Shaping a minibinder against 8-oxo-dGTP diphosphatase

A tryptophan on a loop near the amino terminus marks one end of our binding site. Beyond it lie strands carrying leucines and a phenylalanine, and then an acidic loop. The target is an 8-oxo-dGTP diphosphatase from unclassified Gammaproteobacteria, and our binder is a helical protein of 94 residues.

Here is the target: MSWELQLIHVIVGILANSEGKLLITQRPPDKPYAGYWEFPGGKVELDEDPRAALARELKEELGINVLVAESWQQCTHAYPDKTVFLDVWKVTQYQGRPQGREGQELRWVLPGEIKRMHILEGNYQLIERLVAASLCGVGC

And here is the starting design: SEEEKEEMKKAMEEAYEFMEAVVEQVEKSGNPKNLALAKYAYKLMKERLEKNPEEFFKLYKEYKKKGYAHQPFNVRLFQKFLEKAKKELEEEEQ

Predicted structure:
Amino acid sequence: MSWELQLIHVIVGILANSEGKLLITQRPPDKPYAGYWEFPGGKVELDEDPRAALARELKEELGINVLVAESWQQCTHAYPDKTVFLDVWKVTQYQGRPQGREGQELRWVLPGEIKRMHILEGNYQLIERLVAASLCGVGC
Amino acid sequence: SEEEKEEMKKAMEEAYEFMEAVVEQVEKSGNPKNLALAKYAYKLMKERLEKNPEEFFKLYKEYKKKGYAHQPFNVRLFQKFLEKAKKELEEEEQ
Repeated sequence: MSWELQLIHVIVGILANSEGKLLITQRPPDKPYAGYWEFPGGKVELDEDPRAALARELKEELGINVLVAESWQQCTHAYPDKTVFLDVWKVTQYQGRPQGREGQELRWVLPGEIKRMHILEGNYQLIERLVAASLCGVGC
Repeated sequence: SEEEKEEMKKAMEEAYEFMEAVVEQVEKSGNPKNLALAKYAYKLMKERLEKNPEEFFKLYKEYKKKGYAHQPFNVRLFQKFLEKAKKELEEEEQ
């Protein structure tokens, strides 16, 4: 029986609008975890620069061209058969209007409201950090 | 230099902390075969880094020149030792 553990490097893009809402996407009906919400991103390919992977994934999924992005935080989440390293980037400038190019629904949602949505388990830590960062900027 | 020696020590400590965090997450997932594999991969990485820290630091500096944060380097390092661990364990089962 072969050994199956994988460590998967996933980049995630945080896009915020002028109201402080964050862009999230809903997995389409024909995909695993249909109906779950997640931040846009994807798997970093072998030997791919993470910044390049971010640009590629956001172009594919949202149809936007990333101009300025900065690495923000990282977190790890383990499932029974794999471990995901989330490499989280803030996208501070981009060209184009985000569109669900792969059939996903898009929504702009405040960080605190995202917690109440049906989100992928691997994003829980990230959402808590985003909520904490939002609260520190208000009333700190 | 003394500055480079301190940077190398810090980079090694960060790699060990990353590996410990991965093992902890794998333990929480409740799959004992994956835990054994992760622990063995960490053991192999630790042994290699202790034997030849200069080789590790050379690779680390090459990644740093590319502008990457050190965490993506540690991910790729662990992936390498995970593949090595899988290979060795499969050979032991034969």

Every structure and binding effect here is predicted by computation rather than measured. Each mutant is built from, and compared with, the best design so far, which we call the working design.

We begin in binder helix 4 with Pro72Lys, which ranks far better. Proline only touches the target's His9. Lysine keeps that contact, reaches target Pro50 and hydrogen bonds to the backbone of Glu45 and Leu46 in the acidic loop. Binder Tyr68 and Ala69 also gain hydrogen bonds to that loop. A long, positive hydrogen-bond donor plausibly suits this negative patch, and the mutant becomes our working design.

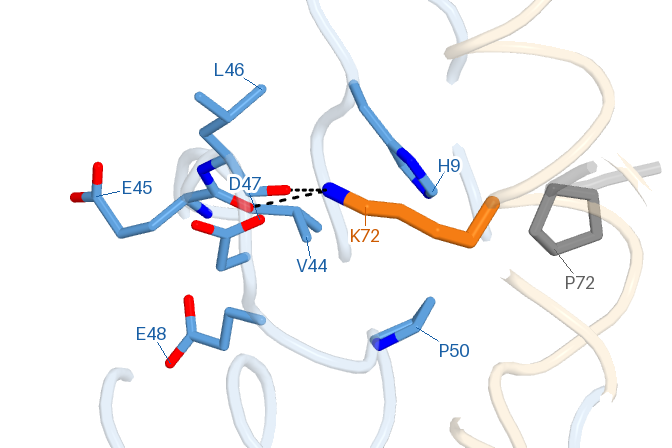
Pro72Lys beside target His9, Glu45, Leu46 and Pro50, with the old side chain gray, the new one orange and target residues blue. Here and below, any dashes link polar atoms that lie close in one sampled model; the discussion ignores those that don't recur across predictions.

With Val26His + Lys72Tyr + Glu90Ile, the modelled interface deteriorates sharply. Tyrosine still meets target His9 and Pro50 but loses lysine's hydrogen bonds to the loop. The new histidine gains a bond to target Thr83, and position 90 only grazes target Trp3 either way. The lost loop bonds are the likeliest cause, though no mutation is isolated.

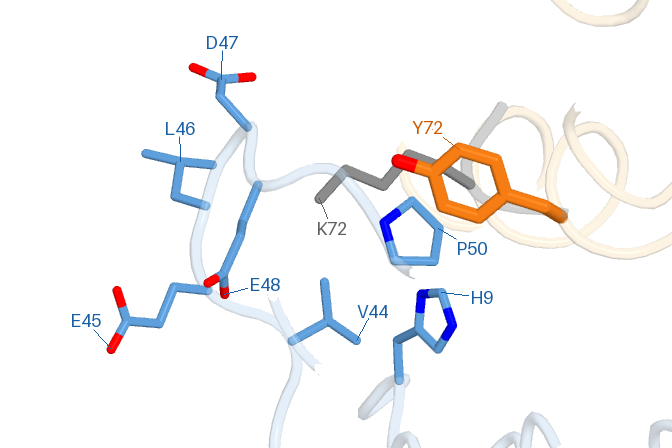
Lys72Tyr with target His9, Pro50 and the loop from Val44 to Glu48.

Ala36Ile, in helix 2, ranks about the same. The larger side chain turns a glancing contact with target Trp3 into real packing, without apparent benefit, so alanine stays.

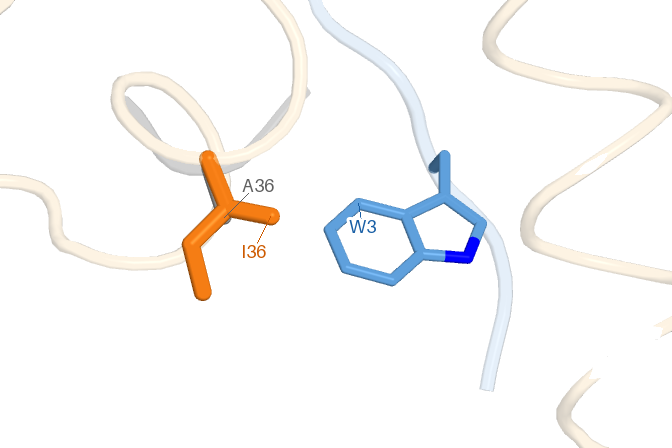
Ala36Ile next to target Trp3.

Ser29Thr + Ala36Ile + Gln79Phe ranks far worse, and the binder cannot be placed reliably. In the working design, Ser29 touches target Ala78, and Gln79 hydrogen bonds to the backbone of target Leu7. Phenylalanine's side chain cannot make that bond, which may matter, but we cannot exclude the threonine.

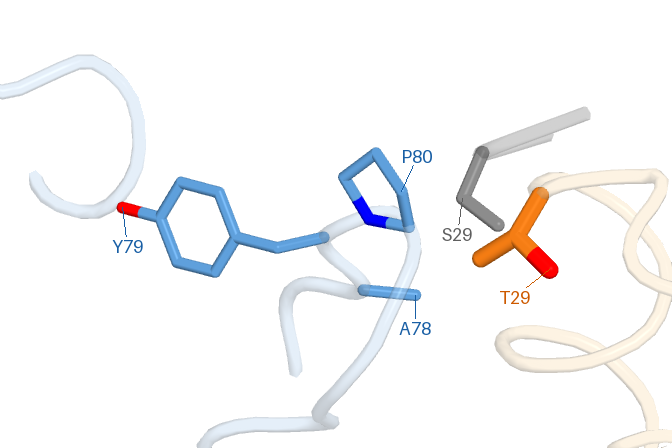
Ser29Thr near target Ala78, Tyr79 and Pro80.

Gln25Glu + Ser29Gly + Asn34Asp is predicted to bind more tightly. In helix 1, position 25 still rests on target Thr76, while glycine gives up most of the contact with target Ala78. In helix 2, position 34 stays against target Leu5. These contacts do not explain the gain. All three mutations join the working design.

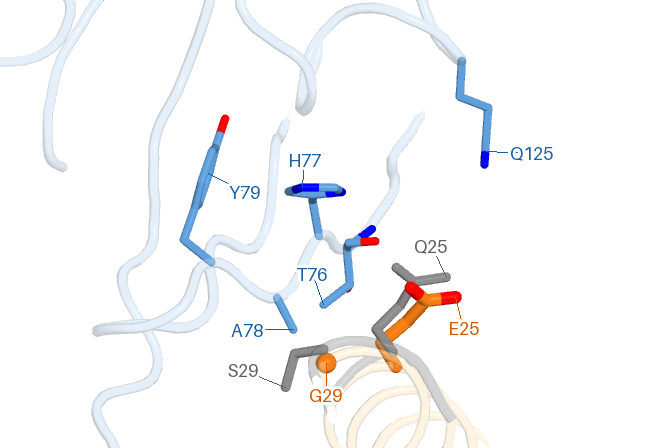
Gln25Glu and Ser29Gly alongside target Thr76, His77 and Ala78.

Ala38Tyr + Arg76Lys + Glu93Asp is predicted to destabilize the complex greatly. Tyrosine adds a hydrogen bond to the backbone of target Leu7, but lysine only brushes target Leu46, where arginine packed. Aspartate loses glutamate's contacts with target Met1 and Trp3, including a hydrogen bond to the tryptophan. The shorter side chains on helix 4 may simply lack the reach.

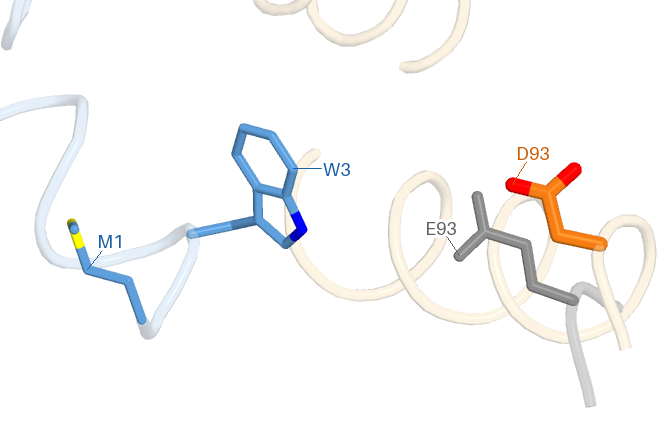
Glu93Asp with target Met1 and Trp3.

Next, Val22Met + Glu25Leu + Asp34Ala ranks far worse, with no trustworthy bound structure. It enlarges a side chain lying close to target Leu7 and Thr76 and removes the acidic residues facing target Thr76 and Leu5. Crowding or altered charge could contribute, but we have no new contacts to judge by.

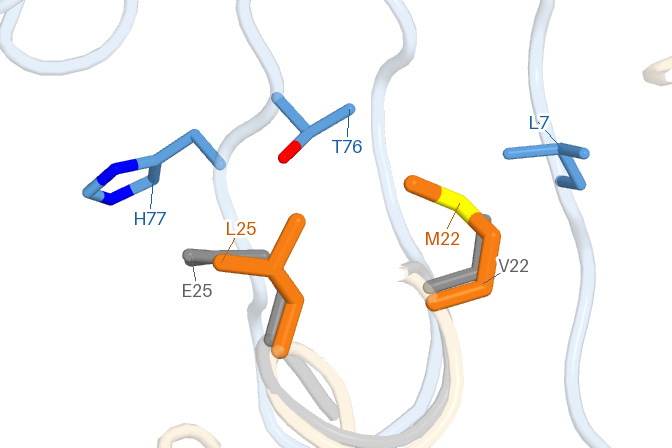
Glu25Leu and Val22Met near target Leu7, Thr76 and His77.

For Phe18Ile + Ala36Thr + Leu82Ile, the prediction is much weaker binding. Phe18, in binder helix 1, spans target Leu7 and Phe85, whereas isoleucine reaches only Phe85. Position 36 gains packing against target Trp3, and position 82 against target Leu7. Losing the broad aromatic ring may outweigh those additions, although the mutations are not separated.

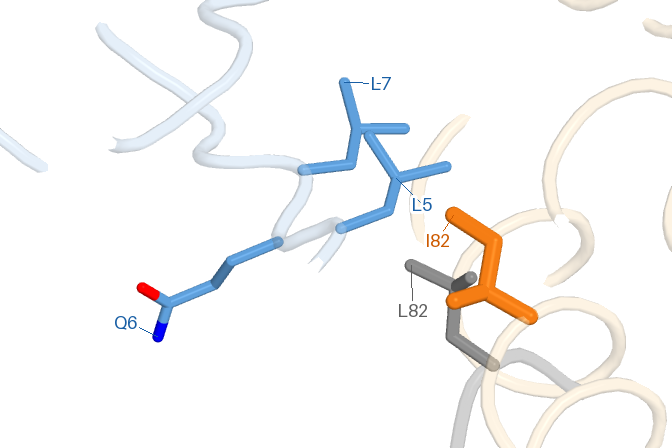
Leu82Ile beside target Leu5, Gln6 and Leu7.

Ala36Ile + Ala69Phe ranks worse. Isoleucine again meets target Trp3. In the binder loop before helix 4, position 69 keeps its backbone hydrogen bond to target Asp49, but its packing moves from target Pro50 to Trp89. Since Ala36Ile was neutral earlier, suspicion falls on the phenylalanine.

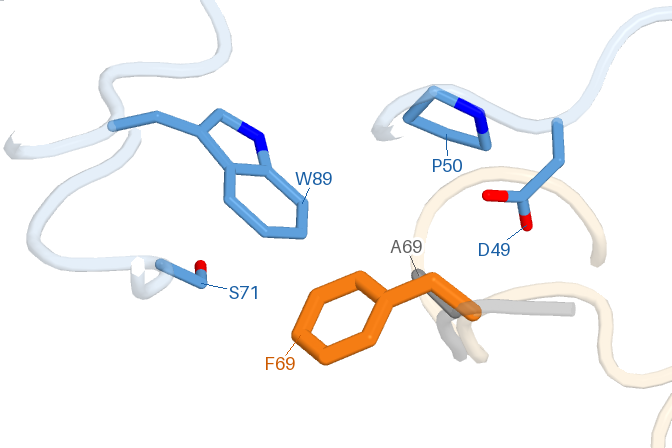
Ala69Phe among target Asp49, Pro50, Ser71 and Trp89.

Glu25Arg + Asp34Ser + Glu93Arg makes the modelled interface deteriorate severely. Binder Arg25 gains a hydrogen bond to target Gln125, and the serine trades packing against target Leu5 for bonds to the backbone of target Glu4 and Pro80. Binder Arg93 touches target Trp3 but no longer hydrogen bonds to it. That loss, or the removal of acidic residues, may outweigh the new bonds.

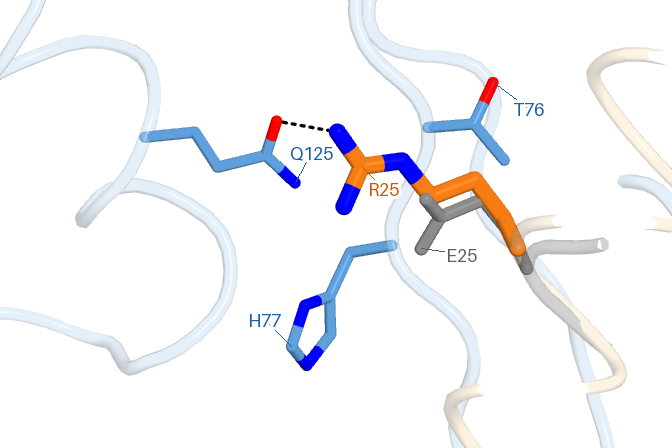
Glu25Arg with target Thr76, His77 and Gln125.

Val75Asn ranks far worse, leaving no dependable placement of the binder. This helix 4 valine sits against target His9 and Phe85. A polar amide probably pays to shed its water there without finding good partners, so the position appears to need a nonpolar side chain.

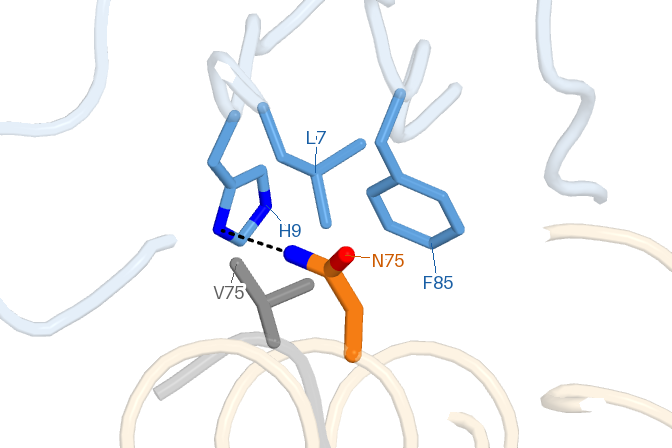
Val75Asn facing target Leu7, His9 and Phe85.

Ala69Phe alone is predicted to bind more weakly. Again the ring exchanges target Pro50 for Trp89, and here binder Gln71 also loses its hydrogen bond to target Asp87. This mutation is therefore enough to cause a decline, perhaps because its bulk shifts the neighboring residues.

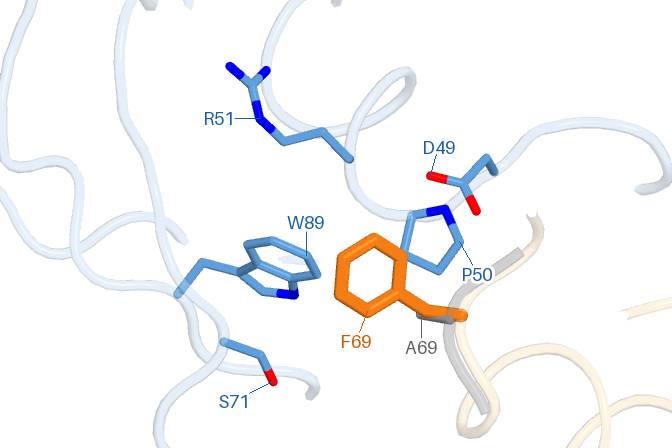
Ala69Phe with target Asp49, Pro50, Arg51 and Trp89.

Lys72Tyr + Arg76Gln + Leu89Val is predicted to destabilize the complex strongly, and no reliable arrangement emerges. The original residues bond to the acidic loop, lean on target Leu46 and cover target Trp3, respectively. The result fits the earlier mutant with tyrosine at 72, but any of these changes could contribute.

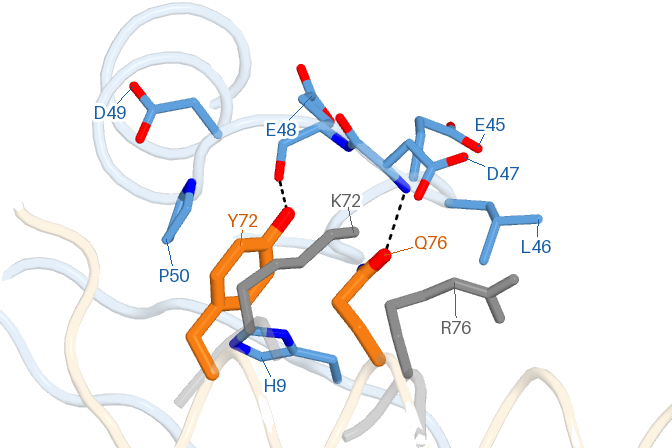
Lys72Tyr and Arg76Gln beside target His9 and the stretch from Glu45 to Pro50.

With Gln71Pro, the modelled interface deteriorates. This helix 4 glutamine hydrogen bonds to target Ser71 and Asp87. Proline touches target Gln74 and Phe85 but cannot supply those bonds, and binder Ala69 loses its hold on target Asp49 and Pro50. The glutamine probably helps position this whole corner.

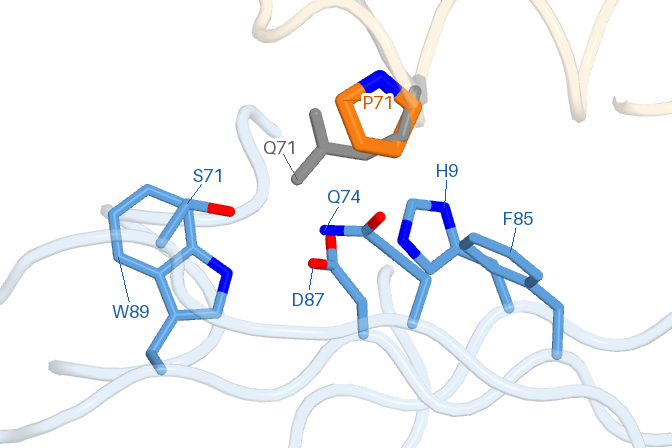
Gln71Pro among target Ser71, Gln74, Phe85 and Asp87.

Gln71Ser + Lys72Arg + Leu82Ile ranks far worse. Arginine preserves lysine's bonds to the loop backbone, and isoleucine still meets target Leu5. Serine keeps the bond to target Asp87 but loses the one to target Ser71. Elsewhere, binder Val26 and Arg76 lose their packing against target Leu5 and Leu46. These modest changes do not fully explain so large a drop.

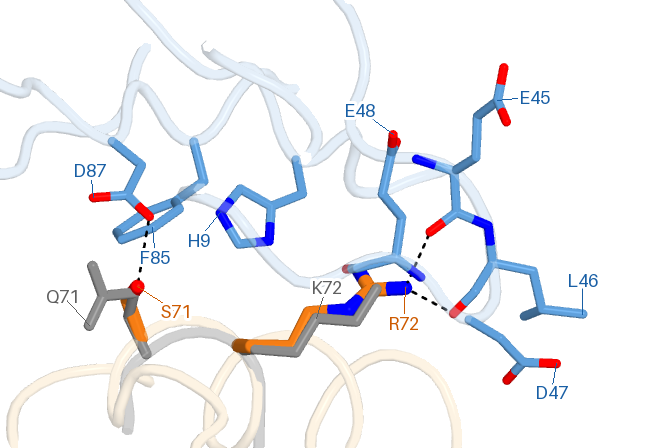
Lys72Arg and Gln71Ser with target Glu45, Leu46, Glu48, Phe85 and Asp87.

Leu37Val + Asn74Lys is predicted to stabilize the complex. Valine, in helix 2, retains leucine's contacts with target Trp3 and Leu5. Lysine, in helix 4, lies against target Phe85, whereas asparagine had no lasting target contact. Binder Glu25 also gains contacts with target His77 and Ala78, including a hydrogen bond to the Ala78 backbone. Either mutation could be responsible, and both are kept.

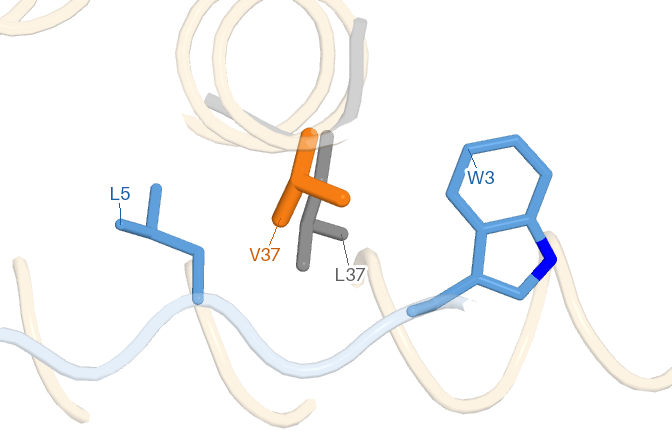
Leu37Val next to target Trp3 and Leu5.

That gives us the best design overall, Gln25Glu + Ser29Gly + Asn34Asp + Leu37Val + Pro72Lys + Asn74Lys. It ranks far better than the start, and its interface is predicted with confidence.

Here is its sequence: SEEEKEEMKKAMEEAYEFMEAVVEEVEKGGNPKDLAVAKYAYKLMKERLEKNPEEFFKLYKEYKKKGYAHQKFKVRLFQKFLEKAKKELEEEEQ

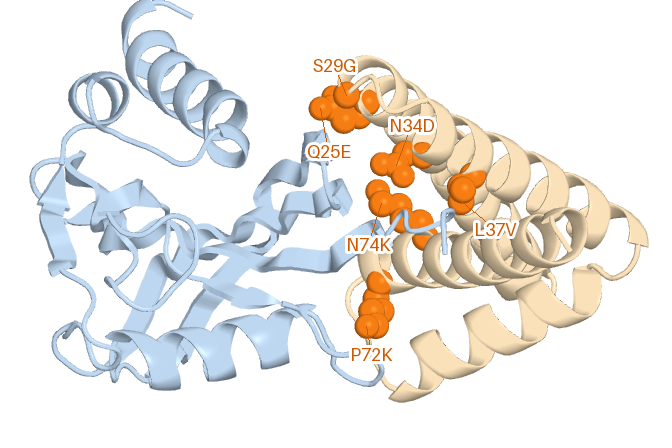
The whole final complex, with the target pale blue, the binder pale orange and side chains that differ from the start as orange spheres.

So what does this target want? The predictions favor a binder whose helix 4 runs from the acidic loop to the tryptophan. Single mutations give the clearest evidence: lysine at 72 to bond with the loop backbone, nonpolar valine at 75 against target His9 and Phe85, hydrogen-bonding glutamine at 71, and small alanine at 69.

More tentatively, because these positions changed in groups, the predictions favor an aromatic ring at 18 over target Leu7 and Phe85, glutamine at 79 for the strand backbone, arginine at 76 against target Leu46, and glutamate at 93 to reach target Trp3. They also favor acidic residues at 25 and 34 together with glycine at 29, and valine at 37 paired with lysine at 74.

They argue against asparagine at 75, proline at 71, a bulky ring at 69 and, less certainly, tyrosine at 72. Extra packing at 36 brings no predicted gain, and new contacts elsewhere are no guarantee of a better design when they come at the expense of the anchors on helix 4.